User: How can a nanobody grip a site where charged and greasy side chains sit side by side? My target is a YolD-like family protein from Lysinibacillus.

Target sequence: MFLFKGEMNGTMAMLQLKKVHLERDEFELEEIAYALSEAKEEGKIKVFIVHQQQEPLTGMVMKMDANTKLIHIQNEAGDVYKVHFLDILEVLSAE

Starting nanobody: QVQLVETGGGLVQAGGSLRLSCVASGGTENLFSMGWFRQAPGKERDFVAGILLIIGYTYYQDSVKGRFTISRDNAKNTVYLQMNSLKPEDTAVYYCKARERGSRGRPILSAVWGRGTLVTVSS

In silico complex, binder last:
Amino acid sequence: MFLFKGEMNGTMAMLQLKKVHLERDEFELEEIAYALSEAKEEGKIKVFIVHQQQEPLTGMVMKMDANTKLIHIQNEAGDVYKVHFLDILEVLSAE
Amino acid sequence: QVQLVETGGGLVQAGGSLRLSCVASGGTENLFSMGWFRQAPGKERDFVAGILLIIGYTYYQDSVKGRFTISRDNAKNTVYLQMNSLKPEDTAVYYCKARERGSRGRPILSAVWGRGTLVTVSS
């Protein structure tokens, strides 16, 4: 599992990590993709459970990049995390 | 109301290839995902391959990985299933499935299915 960090003001360094992606059935993949798309369209802050991360990621979906399969999530501090679609396990309401 | 029409089924020898097409029509701008399922006689309908259109992600049942490829032609609202190295156990009716995005705050819509196209792989 990898968590990619964007190179934006107030953000973290880009990490090059060995990628390990969970395999899920077609229903689970469809539901996660839909939840991400909905979160982006609504512009709402969500809580993301990320594979092999102990802490949830809280933020807004800024982009779903079809070329890289990375989901760009910006937290309240303005940091941008680039998370592979397969590494997002759950999309939860922030409140 | 999205409607799906499958074509390309037929009889083929083991080791052969077929390409299935699924053409979507009728309100296709909200298509969210498309995929292929198959049903052999006396069995449940099983997932074969899918594509999540918004993120461009393709995924496959383990038994077809490396042999089958799902792809799309955005200009024609068409999804293809290229089936190579066919085996007798691939014999089935192949169904195209699609799902549409719902309105804001609503769940993803129920799946729409095509009529199916028969693929027979002889020994």

Expert: It has to bury nonpolar surface while leaving charges paired or in water. The target offers a helix bearing Glu26, Leu29, Glu30 and Tyr34, with Met64, Lys69 and Phe85 nearby. All structures and binding outcomes here are computed, not measured. Numbering is sequential along each chain, not an antibody scheme. Each variant changes the template, the best nanobody so far.

User: What is the impact of serine 103 to valine with isoleucine 108 to valine, both in CDR3?

Expert: Negative, most likely. In the template, Ile108 rests against target Tyr34 and Ser103 grazes it. The variant has no reliable pose, so the cause is unclear.

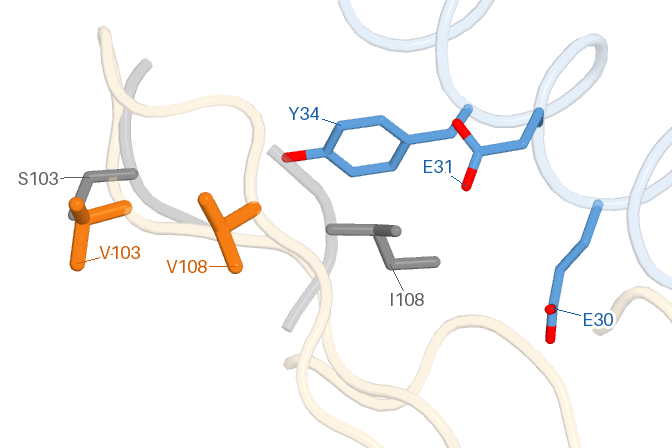
Binder Val103 and Val108 overlaid on the earlier pose near target Tyr34, with old side chains gray, new ones orange and target residues blue. The close-ups each come from a single predicted structure, whose polar contacts are dashed; some don't hold up in repeat predictions, and the text doesn't count them.

User: How do phenylalanine 32 to tryptophan, leucine 52 to serine and arginine 106 to phenylalanine affect recognition?

Expert: Predicted recognition suffers badly, and no convincing pose emerges. Serine would strip away the nonpolar bulk that CDR2's Leu52 sets against target Leu29 and Phe85, though the other changes could also matter.

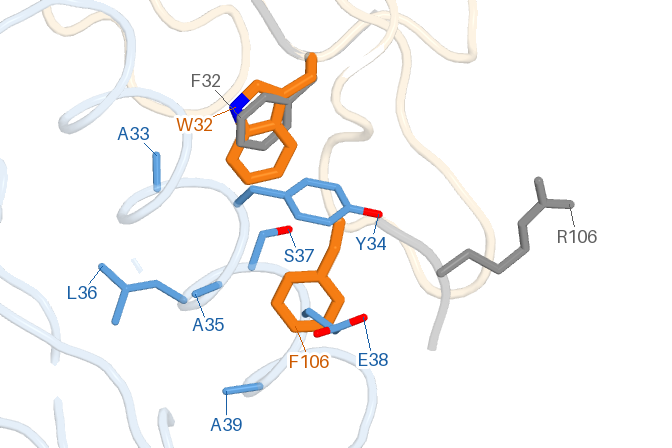
Binder Trp32 and Phe106 overlaid on the earlier pose near target Tyr34 and Glu38.

User: What is expected of leucine 52 to isoleucine with isoleucine 55 to leucine?

Expert: Likely much improved, and this becomes the template. Ile52 keeps target Leu29 and Phe85, trading Glu30 for Ala33. Leu55 keeps target Met64, reaches Phe85 and makes a backbone hydrogen bond with Lys69. Size is unchanged, so the new branching probably fits this hydrophobic patch better.

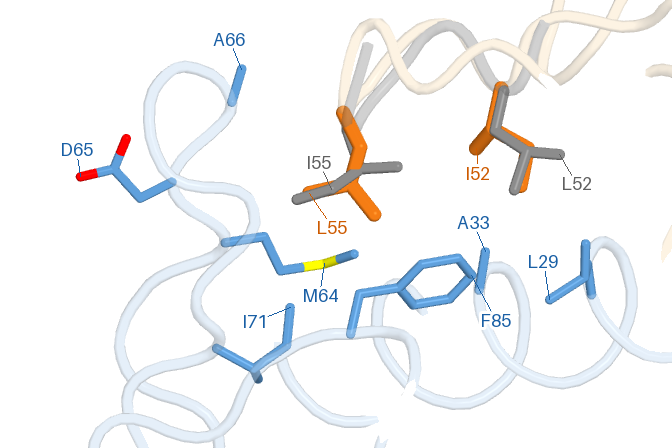
Binder Ile52 and Leu55 among target Leu29, Ala33, Met64 and Phe85.

User: What impact do proline 107 to glycine and isoleucine 108 to threonine have?

Expert: Positive, most likely, and both are carried forward. Thr108 only brushes target Tyr34, while binder Leu109 now packs there. Binder Ile52 and Tyr59 settle against target Glu30, which loses its salt bridge to binder Lys97. A more flexible CDR3 may permit this rearrangement.

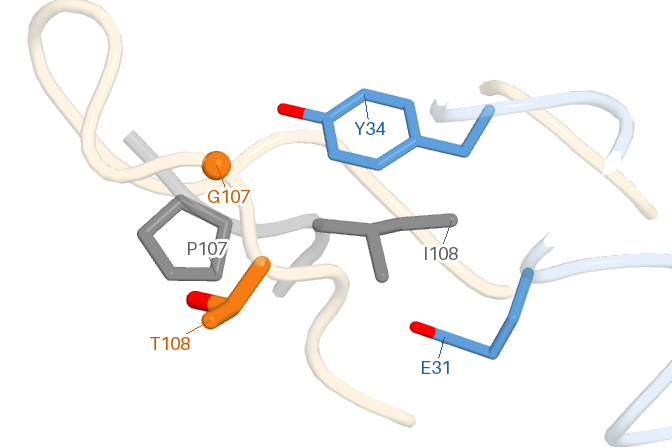
Binder Gly107 and Thr108 near target Glu31 and Tyr34.

User: How does recognition respond to serine 33 to isoleucine with tyrosine 59 to phenylalanine?

Expert: It suffers greatly in the prediction. Binder Ile33 still touches target Glu30, but Phe59 lacks the hydroxyl that hydrogen-bonded to that carboxylate. Covering a charge while removing its partner is plausibly costly.

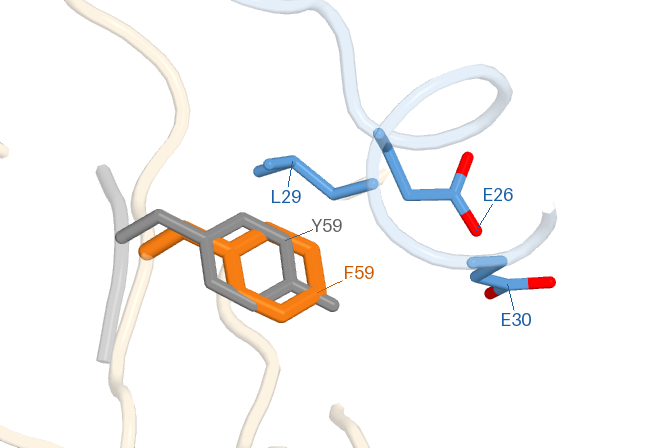
Binder Phe59 beside target Glu26, Leu29 and Glu30.

User: What should I expect from tyrosine 59 to phenylalanine with leucine 109 to serine?

Expert: Likely severe impairment. Ser109 still meets target Tyr34, but Phe59 loses both Leu29 and Glu30 on the target, keeping only Glu26. The hydroxyl may help position the ring.

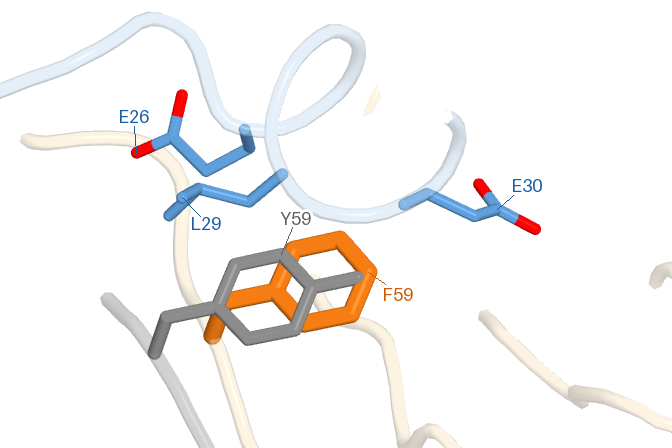
Binder Phe59 with target Glu26, Leu29 and Glu30.

User: And the impact of tyrosine 59 to phenylalanine with arginine 99 to valine?

Expert: Strongly negative, most likely. CDR3's Arg99 lay against target Phe27 and formed salt bridges with Glu30 and Glu31, which valine cannot do. The hydrogen bond from binder Tyr59 goes too, depriving that acidic patch of polar partners.

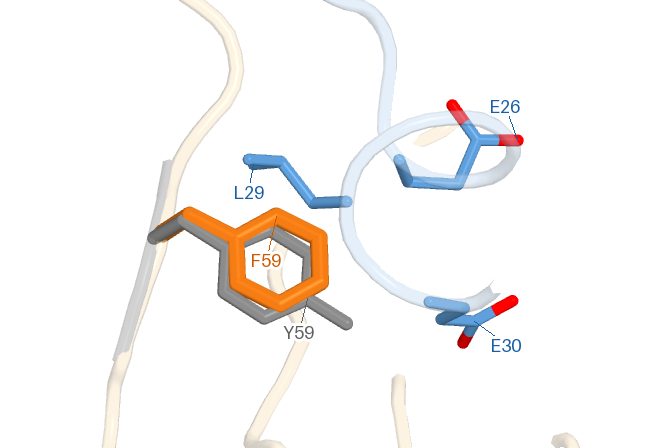
Binder Phe59 near target Glu26, Leu29 and Glu30.

User: What happens to recognition with isoleucine 54 to tryptophan, arginine 99 to valine and leucine 109 to isoleucine?

Expert: Modelled recognition falls sharply. Trp54 adds target Ala33 and Ser37, and Ile109 adds Glu31, but the Arg99 salt bridges vanish and binder Leu55 leaves target Met64. The extra packing apparently cannot compensate.

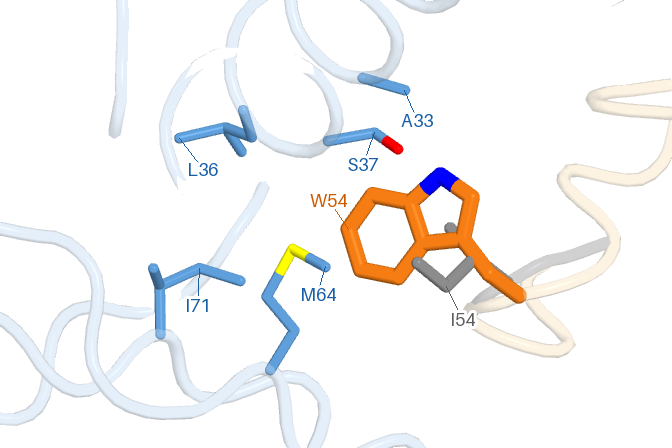
Binder Trp54 beside target Ala33, Ser37 and Met64.

User: What is the outlook for phenylalanine 32 to isoleucine with leucine 55 to isoleucine?

Expert: Likely far weaker than the template. Ile55 touches more of the target, adding Asp65 and Ala66, but CDR1's Ile32 misses target Ser37, and binder Tyr59 loses its hydrogen bond to target Glu30. A flat ring may suit the helix face better.

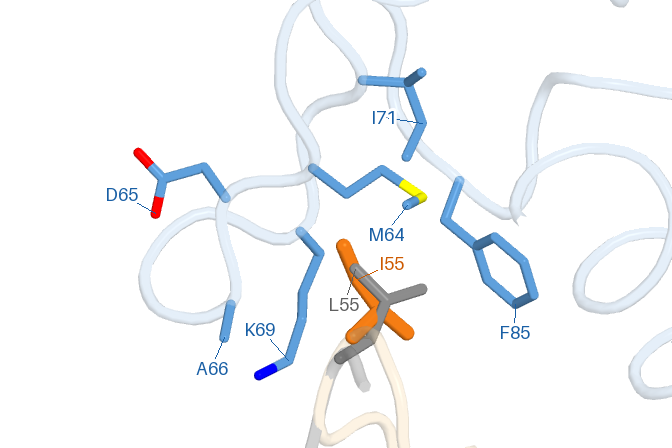
Binder Ile55 among target Met64, Asp65, Ala66 and Phe85.

User: How would you describe leucine 55 to lysine with glycine 56 to tryptophan?

Expert: Very negative, most likely, with no dependable pose. Lysine would put a charge where leucine met target Met64 and Phe85, close to the like-charged Lys69. Tryptophan might also crowd the loop.

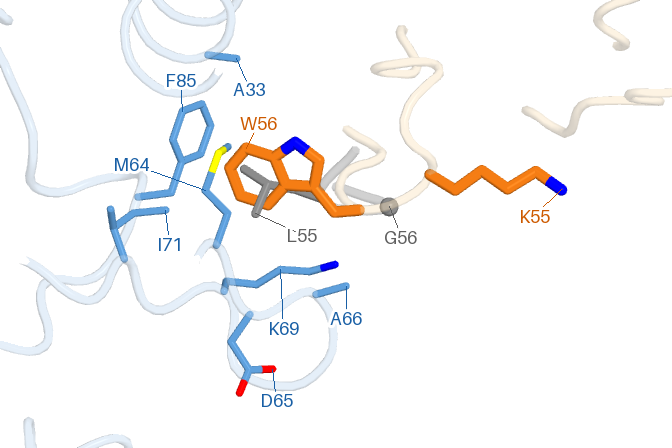
Binder Lys55 and Trp56 near target Met64, Lys69 and Phe85.

User: What do phenylalanine 32 to tryptophan, isoleucine 52 to lysine and arginine 99 to lysine do to recognition?

Expert: Predicted recognition deteriorates greatly, and the nanobody docks differently. Trp32 moves to target Phe27, Glu28 and Glu31, Lys52 pairs with target Glu28, and Lys99 with target Glu90. Lysine probably cannot occupy Ile52's largely nonpolar seat.

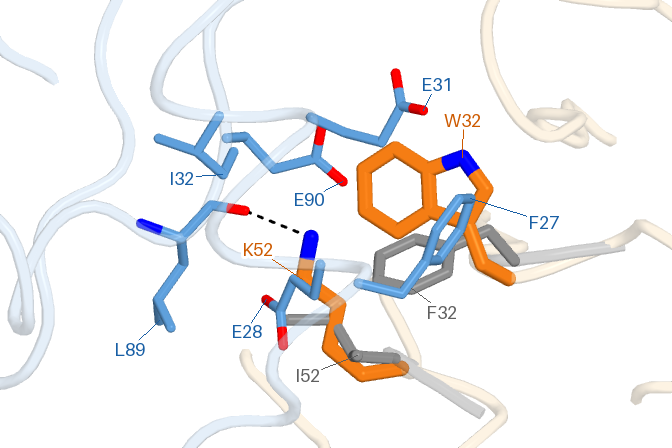
Binder Lys52 and Trp32 near target Phe27, Glu28 and Leu89, with the old binder overlaid on the new pose.

User: What is expected of leucine 55 to alanine, glycine 107 to tyrosine and threonine 108 to methionine?

Expert: Likely heavily impaired. Tyr107 gains a backbone hydrogen bond with target Tyr34, but Met108 finds no lasting partner. Ala55 keeps only target Phe85, losing Met64 and Lys69, which suggests it underfills the patch.

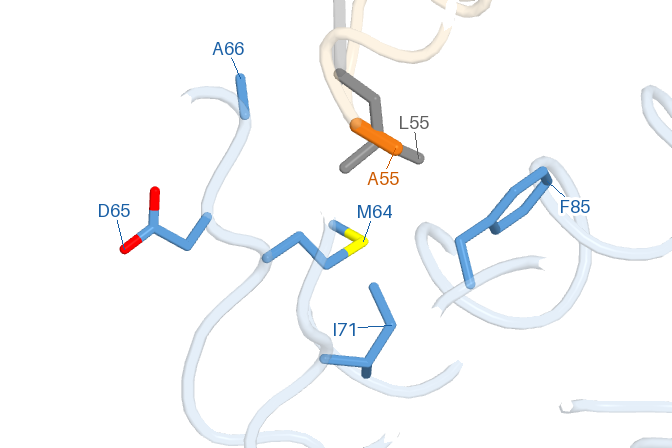
Binder Ala55 near target Met64 and Phe85.

User: What is the impact of phenylalanine 32 to tryptophan with glycine 102 to arginine?

Expert: Markedly negative, most likely. Trp32 keeps target Ala33, Tyr34 and Ser37, while Arg102 engages nothing steadily. Binder Phe37 slips off target Glu26, but the contacts hardly explain so large a drop.

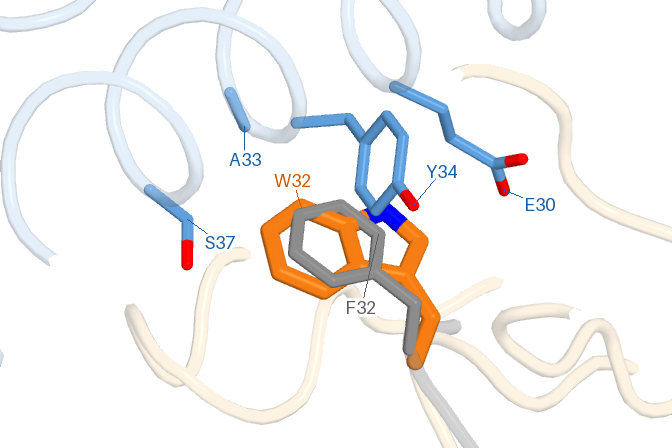
Binder Trp32 beside target Ala33, Tyr34 and Ser37.

User: How is recognition with phenylalanine 32 to tyrosine and lysine 97 to leucine?

Expert: Much poorer, by prediction. Tyr32 hydrogen-bonds to the target backbone at Ala33 and Tyr34, but Leu97 gives up the lysine's salt bridge with target Glu26, and binder Arg99 loses target Glu31. Lost charge pairing may contribute.

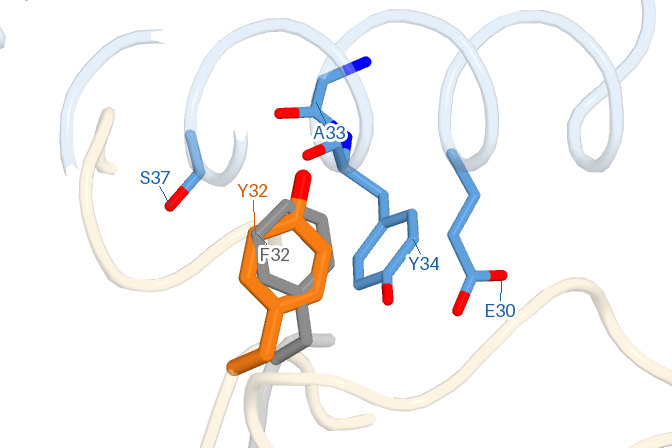
Binder Tyr32 beside target Glu30, Ala33 and Tyr34.

User: What should I expect from serine 33 to alanine, glycine 56 to aspartate and tyrosine 57 to phenylalanine?

Expert: Likely improved, making this the new template. Binder Ala33 stays against target Glu30, and Phe57 keeps target Lys69, Phe85 and Leu86 without a hydroxyl. Asp56 gains a backbone hydrogen bond with target Lys69, whose charge may also favor an acidic neighbor. Binder Leu55 now reaches target Ile71. No single change can be credited.

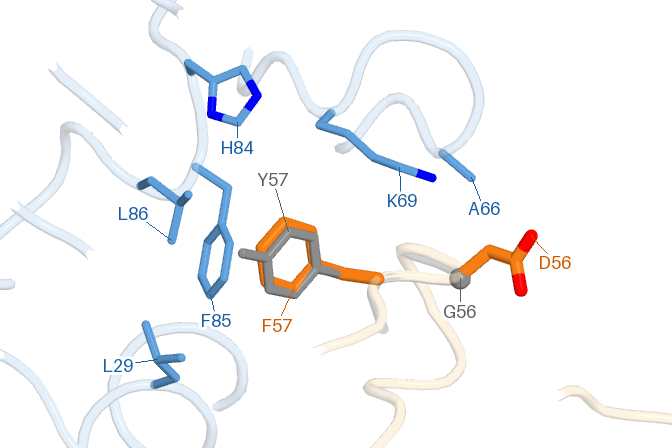
Binder Asp56 and Phe57 near target Lys69, Phe85 and Leu86.

User: What impact do arginine 106 to aspartate and threonine 108 to serine have?

Expert: Negligible, most likely, so the template stays. Binder position 106 has no steady contact with either charge, and 108 still just skims target Tyr34. Both seem peripheral.

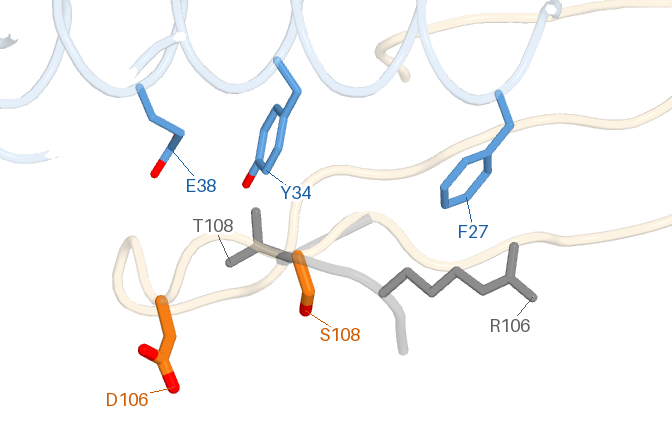
Binder Asp106 and Ser108 near target Tyr34 and Glu38.

User: How do phenylalanine 32 to tyrosine, aspartate 56 to phenylalanine and glycine 107 to lysine affect recognition?

Expert: It suffers greatly in the model. Tyr32 trades target Ser37 for Glu30, Phe56 keeps the backbone bond with target Lys69, and Lys107 stays unengaged. These modest shifts leave the drop largely unexplained.

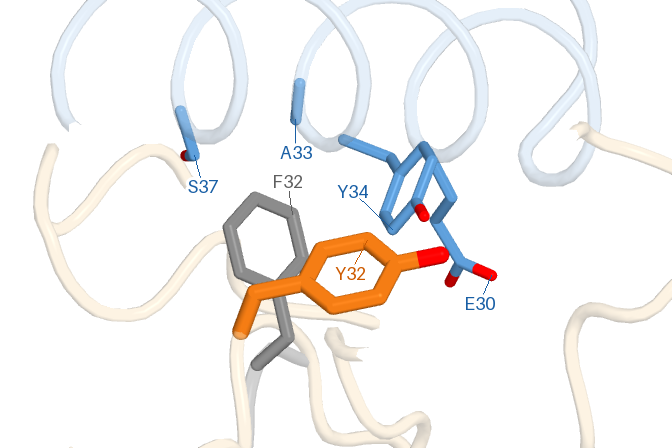
Binder Tyr32 near target Glu30, Tyr34 and Ser37.

User: What is the outlook for leucine 55 to arginine with aspartate 56 to glutamine?

Expert: Likely far worse, with no trustworthy pose. Arginine would bring charge into leucine's place against target Met64, Ile71 and Phe85, while glutamine removes a negative charge near target Lys69.

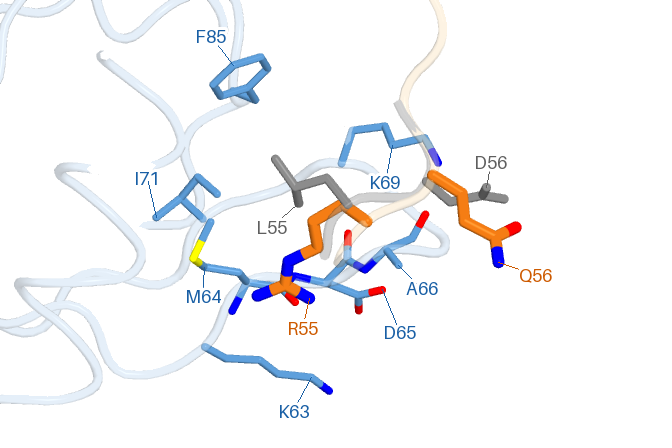
Binder Arg55 and Gln56 overlaid on the earlier pose near target Met64, Lys69 and Phe85.

User: What is the impact of isoleucine 54 to leucine, arginine 99 to glutamine and leucine 109 to valine?

Expert: Negative, most likely. Leu54 keeps target Met64, but Val109 lets go of target Tyr34, and neutral Gln99 only grazes target Glu30. The lost salt bridges are a plausible cause.

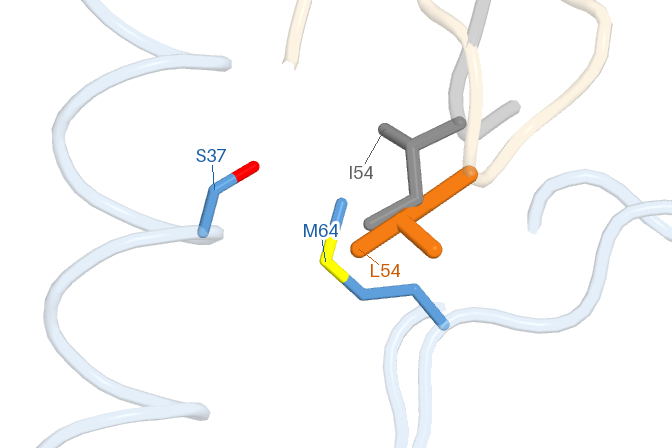
Binder Leu54 near target Ser37 and Met64.

User: Which design comes out best, and what does this target want?

Expert: The template that introduced binder Ala33, Asp56 and Phe57, which also carries Ile52, Leu55, Gly107 and Thr108. It is predicted to bind far better than the start, with a confidently modelled interface.

Final sequence: QVQLVETGGGLVQAGGSLRLSCVASGGTENLFAMGWFRQAPGKERDFVAGIILILDFTYYQDSVKGRFTISRDNAKNTVYLQMNSLKPEDTAVYYCKARERGSRGRGTLSAVWGRGTLVTVSS

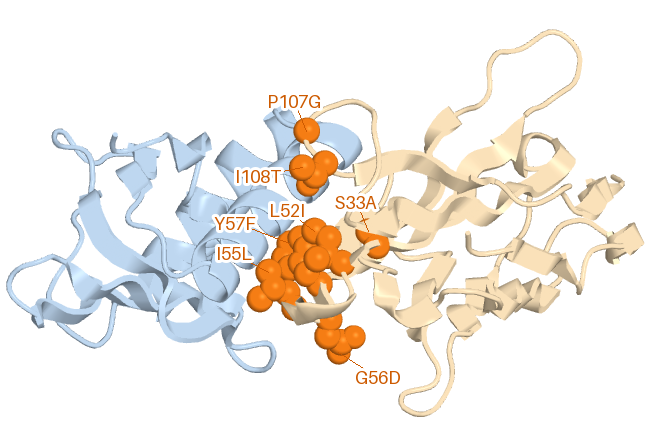
The final complex, target pale blue and binder pale orange, with side chains that differ from the start as orange spheres.

The predictions favor a nonpolar CDR2, with Ile52, Ile54, Leu55 and Phe57 covering target Leu29, Met64, Ile71, Phe85 and Leu86, and Asp56 beside target Lys69. Along the helix, they favor binder Phe32 and Leu109 against target Tyr34, and a small residue at binder position 33. The target's acids want polar partners: the binder's Tyr59 hydroxyl for Glu30, and its Arg99 for Glu30 and Glu31. Binder positions 106 and 108 appear more forgiving.

Since changes come in groups, individual roles remain inferences. Even so, the predictions argue against positive charge or very small side chains at binder positions 52 and 55, against replacing Phe32, and against removing Tyr59's hydroxyl or Arg99's charge.